# Design review: a nanobody against precorrin-2 dehydrogenase

## The starting design and how it sits

The starting design is a 124-residue nanobody: EVQLVESGGGLVQPGGSLTLSCAASGFAVSTSNNAWYRQAPGKKRELVAGINPIDTTNYMDSVKGRFTISRDNAKNSVYLQMNSLRAEDTAVYYCATRLIVPRGESPRGNDMLWGQGTLVTVSS

Its target is precorrin-2 dehydrogenase from Megasphaera, possibly a single domain of it: MYPINLDLTGQACLVLGGGSVAERKVRRLLDEGAVVTVIAPALTPALQILAEEHQLSWQRRTYQPGDETTFFLIICATDDEAVSQAVSAAAKAQGKLLNVCDVPDLCNFTLPSIVRQGDLQLTISTNGKAPAFSRWLRKHLEQHFDERYGRWMAELAAIRKEGQALLATSRDRQAFWRQALTDDVMDLVENNEIDAASSLLRKRLAAWERKNHET

Predicted structure:
Amino acid sequence: MYPINLDLTGQACLVLGGGSVAERKVRRLLDEGAVVTVIAPALTPALQILAEEHQLSWQRRTYQPGDETTFFLIICATDDEAVSQAVSAAAKAQGKLLNVCDVPDLCNFTLPSIVRQGDLQLTISTNGKAPAFSRWLRKHLEQHFDERYGRWMAELAAIRKEGQALLATSRDRQAFWRQALTDDVMDLVENNEIDAASSLLRKRLAAWERKNHET
Amino acid sequence: EVQLVESGGGLVQPGGSLTLSCAASGFAVSTSNNAWYRQAPGKKRELVAGINPIDTTNYMDSVKGRFTISRDNAKNSVYLQMNSLRAEDTAVYYCATRLIVPRGESPRGNDMLWGQGTLVTVSS
Repeated sequence: MYPINLDLTGQACLVLGGGSVAERKVRRLLDEGAVVTVIAPALTPALQILAEEHQLSWQRRTYQPGDETTFFLIICATDDEAVSQAVSAAAKAQGKLLNVCDVPDLCNFTLPSIVRQGDLQLTISTNGKAPAFSRWLRKHLEQHFDERYGRWMAELAAIRKEGQALLATSRDRQAFWRQALTDDVMDLVENNEIDAASSLLRKRLAAWERKNHET
Repeated sequence: EVQLVESGGGLVQPGGSLTLSCAASGFAVSTSNNAWYRQAPGKKRELVAGINPIDTTNYMDSVKGRFTISRDNAKNSVYLQMNSLRAEDTAVYYCATRLIVPRGESPRGNDMLWGQGTLVTVSS
């Protein structure tokens, strides 16, 4: 499997089915800024609210061949085997990204396990070889990479913005960040001392400014 | 400044037609989920018609085949063509827009933006 991060902002995505599995897939696609269409004869109450709020376009019917044609990515979240077979064959023939939930043989892409804390994203894939190990590893990583890292990512982004004028060249940016983000800073982050870690980085940025202005 | 300005409401006889217009400023209708909602007295506001950036449309059942939503990207405007009007179509009609952005990437988030409404009265 080739790992990629897709920018789904504004991309046409189709979800077949209106149950709880479809609901989870739709919410994830909406979080990524996708343009979502759902084709299903009925929706969960939560999906009905999203449709009423025009967060998605609901086509109240069953799948028909050709429905996939205008879409970049399709998720089939229905238990209808005939629909799953038909949309998989049609989507693959047109070069579309297609996932049939719980039917790996019909898919041409997979949805890995994700640990997300703000802008930090870790993904886990075992190519379907070890799903129980993948779940264990995700839980283990979630315990370690908890909300501290979301706050830390926000502080790193703020410090990077503060240093934009001081670190005008790509070489200066690389040099500073390699020297500044070391084990002592990360020990503070690991101990939930985010403010102290941020203060140490800001001190190092200020020292870099003094050094470069004297030169 | 983000604005939606509606026009085209009025009094019409049953079986008649009206075109509602919604002019947008401060954002592009081409990259947003656009819709018309209506609210009749004593009723909840309801989605009448929606259009997305790839021109996928959806309609409430009672207006299917009679109403047409459209978008003109050059004029940055959304329209609702209403044909074969009925007394039950009497309502205040609202233009609405939801920006399509990843969660947390807009100061407004993914909140619905609303126009002021335009009254449509279908009366003999």

Every structure and binding verdict here comes from computation, not experiment. Numbering is sequential along each chain rather than by antibody convention. Target residues are always marked as such, and the rest are the binder's.

N33, N34 and A35 of CDR1 gather around target H54, joined by the backbone of I51. CDR2 lies along the target's strands, with N52 and P53 on target V35, and I54 against target A12 and F71. In CDR3, R98 hydrogen-bonds to the backbone of target E53, and R103 forms a salt bridge with target D31.

## CDR3 and the CDR1 contacts

The first variant is P102→R + G109→S. P102 rests on target T9, while G109 has no lasting contact. The pair is expected to improve binding and is carried forward. R102 forms a salt bridge with target D7, hydrogen-bonds to target T9 and lies against target E32. S109 stays free, so the likely gain is a long, positive side chain reaching an acidic patch, though the swaps are not separated.

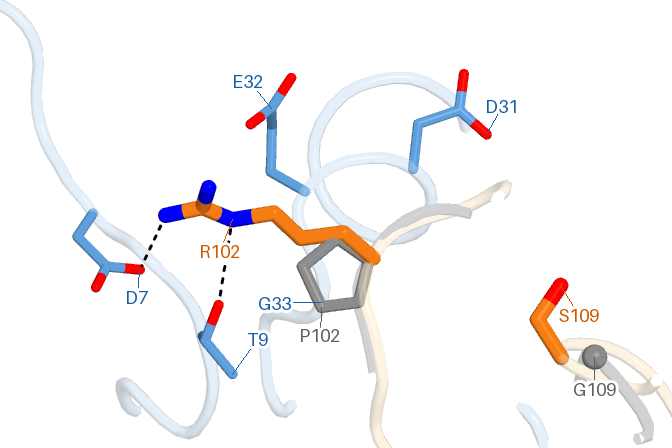
P102→R + G109→S, with old side chains in gray, new ones in orange, and target residues including D7, T9 and E32 in blue. Dashes in these pictures mark polar contacts in a single prediction; the text counts only contacts that most of the models share.

P107→G replaces a CDR3 proline that makes no steady contact. Against the best design so far, it is predicted to give a better binder, and it is kept. G107 also stays off the target, but R102 moves its salt bridge from target D7 to target E32, and framework L47 loses touch with target E52. A more flexible loop may settle more comfortably, though the contacts give no clear explanation.

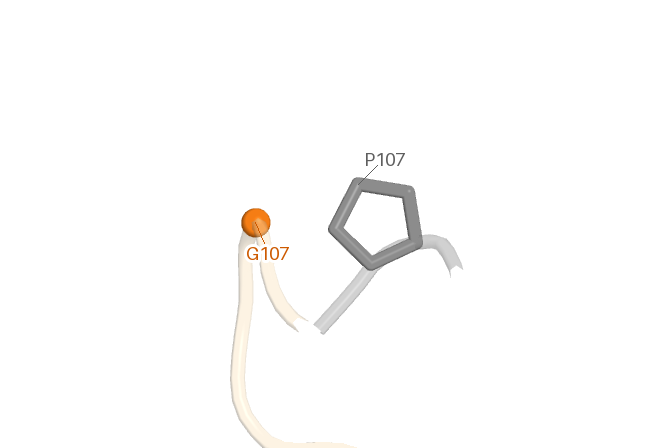
P107→G, with the old binder laid onto the new pose and no target residue near enough to draw.

A35→H + R102→N changes the alanine against target H54 and the arginine paired with target E32. Versus the best design so far, it is modelled to bind far worse. No reliable pose emerges. Histidine may crowd target H54, and asparagine lacks arginine's charge and reach.

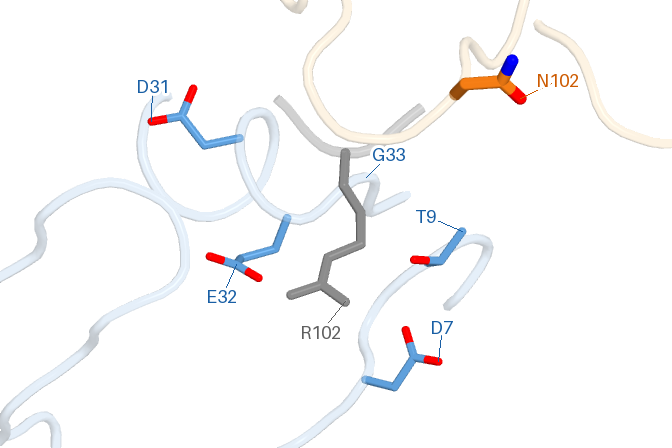
R102→N laid onto the earlier design's pose, near target D7, T9 and E32.

N33→H + R102→S alters that arginine along with N33, which lies against target H54 and hydrogen-bonds to its backbone. These swaps are expected to weaken binding greatly. The binder cannot be placed with confidence. Serine cannot form the salt bridge, and a ring may fit poorly where the amide sits.

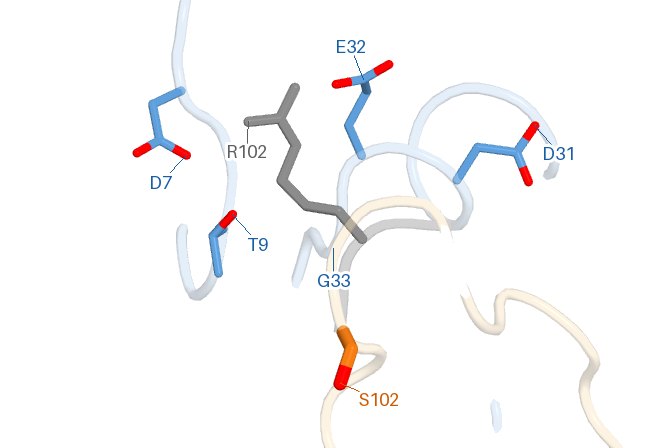
R102→S overlaid on the earlier pose, beside target D7, T9 and E32.

## CDR2 along the strands, and its neighbours

N58→D changes a residue that starts out hydrogen-bonded to target S57 but now only grazes that area. Compared with the best design so far, it is predicted to leave binding about the same, and it is not kept. D58 contacts and hydrogen-bonds to target S57. That bond may merely repay the cost of drawing a charge out of water.

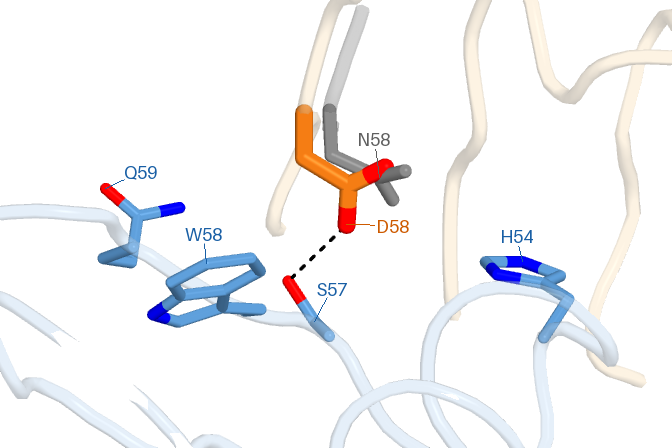
N58→D with target H54, S57, W58 and Q59.

N33→S + R98→N shortens two side chains that hydrogen-bond to the backbone, at target H54 and E53 respectively. R98 also leans on target Q55. The variant is computed to bind far worse than the best design so far. Its placement is uncertain, but the shorter residues plausibly fail to reach those backbone groups.

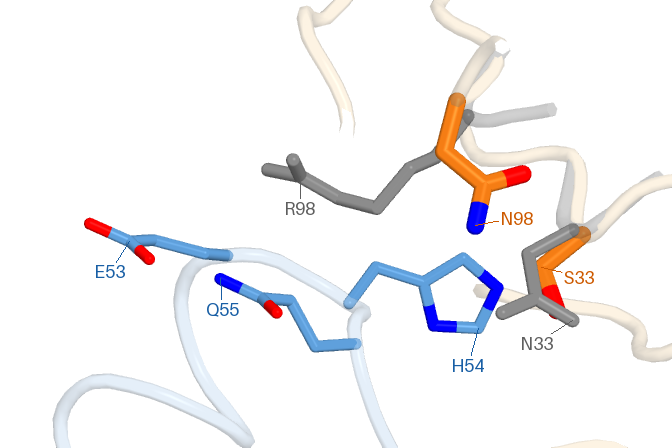
N33→S + R98→N laid onto the earlier pose, with target E53, H54 and Q55.

I51→V + T56→I falls within CDR2. I51 bonds to target H54 through its backbone, and T56 just brushes target T37, S57 and Q59. The pair is expected to strengthen binding and joins the best design so far. V51 keeps the backbone bond, I56 nestles against target T37, Q59 and F71, and I100 gains contact with target V35. Isoleucine probably covers this partly hydrophobic surface better than threonine, although V51 may contribute.

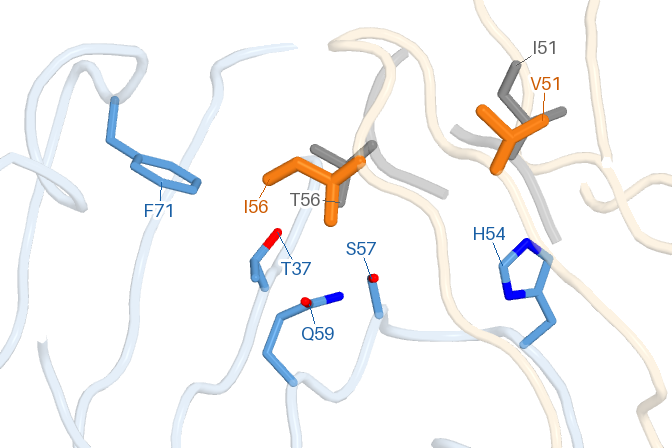
I51→V + T56→I with target T37, H54, S57, Q59 and F71.

I54→S + R102→E replaces the isoleucine on target A12 and F71, and the arginine that pairs with target E32 near target R116. Against the best design so far, it is predicted to make a far poorer binder. No dependable pose results. Serine likely gives up hydrophobic contact, while glutamate would face acidic neighbours.

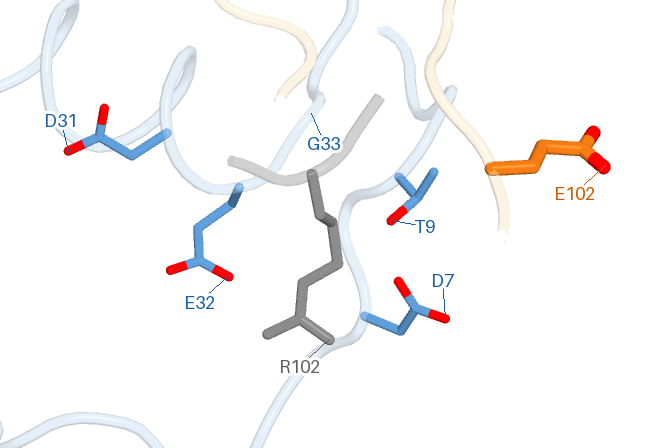
R102→E overlaid on the earlier pose, near target D7, D31 and E32.

I56→H + R98→H changes the residue on target T37, Q59 and F71 and the one at target E53 and Q55. It is modelled to bind far worse than the best design so far. H98 preserves the arginine's contacts, but H56 retains only target F71, and T57 loses its backbone bond to target Q59. This suggests that a flat, polar ring fits position 56 poorly, without clearing H98.

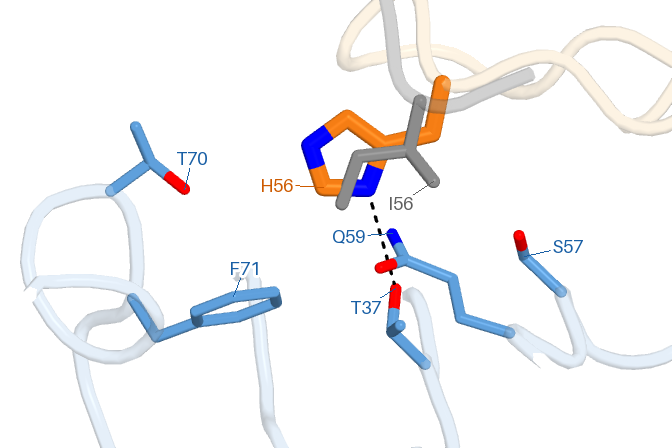
I56→H with target T37, Q59, T70 and F71.

A35→Q + N52→Y enlarges the residues lying against target H54 and V35, respectively. The pair is expected to weaken binding sharply. The model finds no convincing arrangement, perhaps because one or both sites lack room.

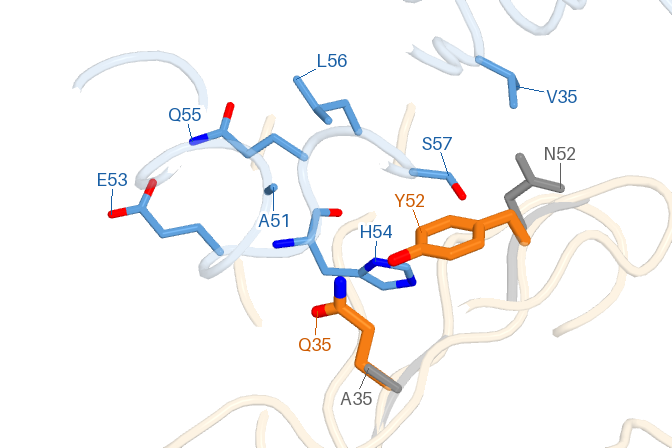
A35→Q + N52→Y laid onto the earlier pose, around target V35 and H54.

## The middle of CDR3

N34→S + E105→L changes a CDR1 residue whose backbone bonds to target H54 and a CDR3 residue that skims target G118. Against the best design so far, it is predicted to leave the binder essentially unchanged, and it is set aside. S34 keeps the bond, as suits a contact made by the main chain. L105 only grazes target G118 and D119, probably burying too little to matter.

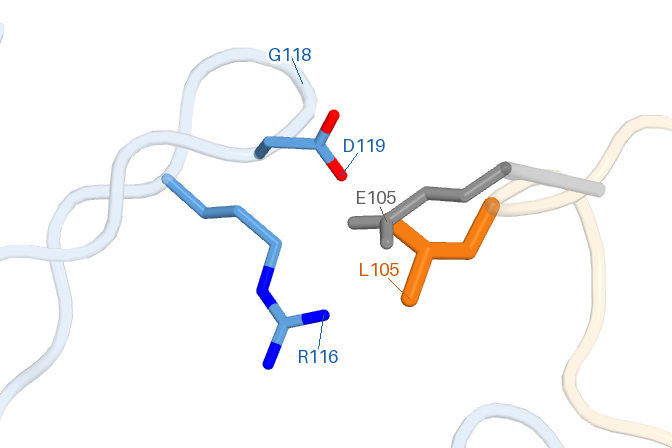
E105→L with target R116, G118 and D119.

In V101→S + R102→H, the valine lightly touches target L30 and G33, and the arginine pairs with target E32. The variant is computed to bind far worse than the best design so far. S101 remains marginal, H102 touches target E32 without a salt bridge, and R103 now sits near the like charge of target R116. Poorer charge matching is a plausible cause.

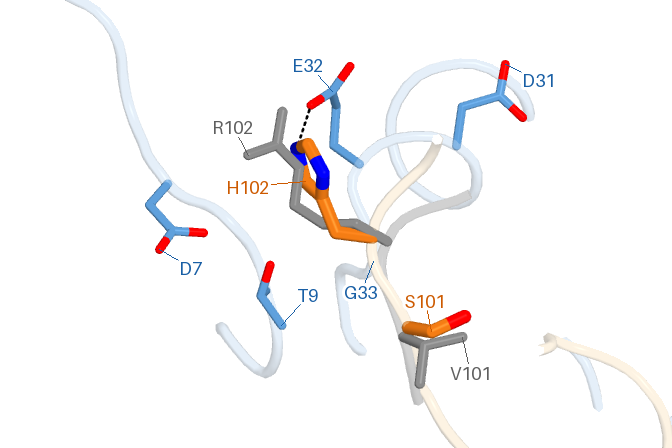
V101→S + R102→H beside target D31, E32 and G33.

V101→T + R102→P alters the same light contact and salt bridge, restoring the original proline. It is expected to weaken binding. T101 barely reaches target G33, P102 brushes target T9, and R103 again nears target R116. The missing salt bridge again supports a role for arginine, though position 101 also changes.

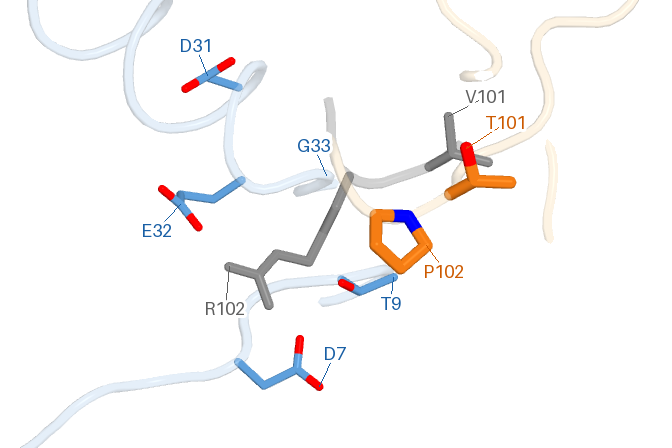
V101→T + R102→P beside target T9, E32 and G33.

## Around target H54 and V35

N33→I + G50→E replaces an amide bonded to target H54 and a CDR2 glycine that scarcely touches it. Against the best design so far, it is predicted to give a far poorer binder. The pose is unresolved. Isoleucine cannot make the side-chain hydrogen bond, and glutamate may force bulk and charge into a tight space.

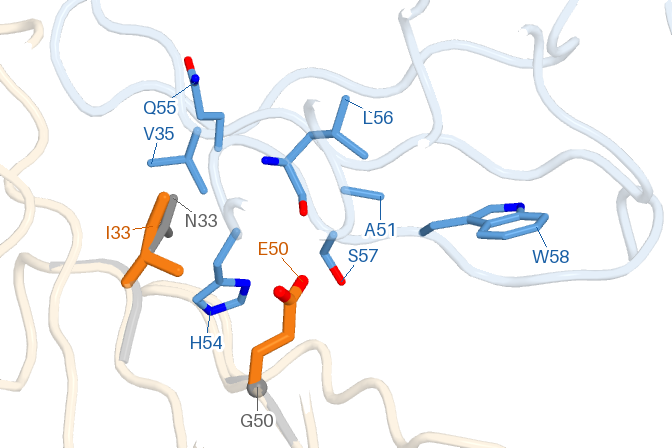
N33→I + G50→E overlaid on the earlier pose, with target A51, H54 and Q55.

A35→Q + N58→Q lengthens the residue against target H54 and one loosely touching target H54, S57, W58 and Q59. It is modelled to bind far worse than the best design so far. No trustworthy pose appears. That is true of every variant enlarging A35, which suggests crowding there, though none isolates it.

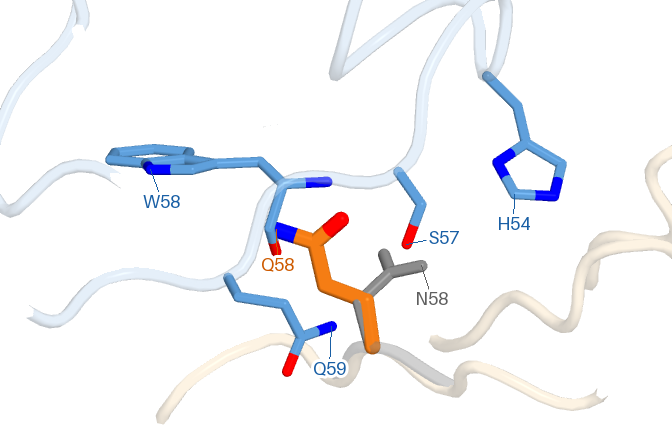
N58→Q laid onto the earlier pose, with target H54, S57, W58 and Q59.

N52→H alone replaces the asparagine resting on target V35. The swap is expected to weaken binding greatly. H52 adds contacts with target H54, L56 and S57, but I54 loses target F71, I56 loses target T37, and I100 loses target V35. The ring seems to displace neighbouring hydrophobic contacts, consistent with the earlier variant carrying tyrosine here.

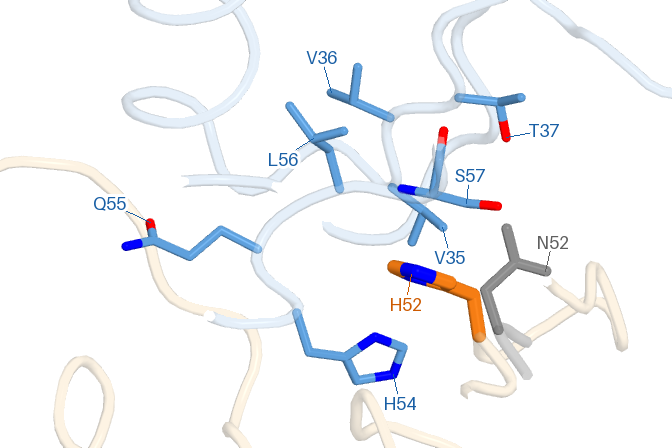
N52→H with target V35, H54, L56 and S57.

## What this target wants

The best design overall carries I51→V + T56→I + P102→R + P107→G + G109→S: EVQLVESGGGLVQPGGSLTLSCAASGFAVSTSNNAWYRQAPGKKRELVAGVNPIDITNYMDSVKGRFTISRDNAKNSVYLQMNSLRAEDTAVYYCATRLIVRRGESGRSNDMLWGQGTLVTVSS

It is predicted to bind far better than the start, with moderate confidence in the modelled interface.

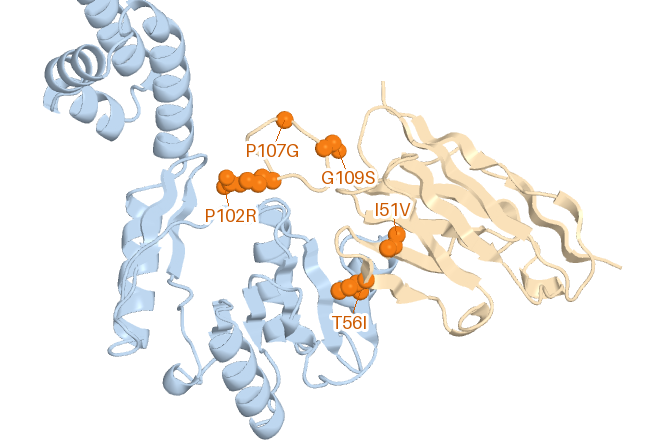
The whole final complex, with the target in pale blue, the binder in pale orange, and side chains that differ from the start as orange spheres.

The predictions favor a close fit around target H54 and V35: asparagine at 33 and 52, small residues at 35 and 50, and backbone bonds from 34 and 51. Y37 and R98 hydrogen-bond to the backbone of target E52 and E53. Aliphatic side chains suit 54 and 56, beside target F71, and 100, on target V35. Arginines at 102 and 103 meet target E32 and D31, and glycine is preferred over proline at 107.

The swaps tried at 34, 58 and 105 make little predicted difference. The predictions argue against bulk at 35, 50 or 52, polar residues at 54 or 56, and replacing N33, R98 or R102. Of these warnings, only the one at 52 rests on a single swap, and the others are inferred from pairs.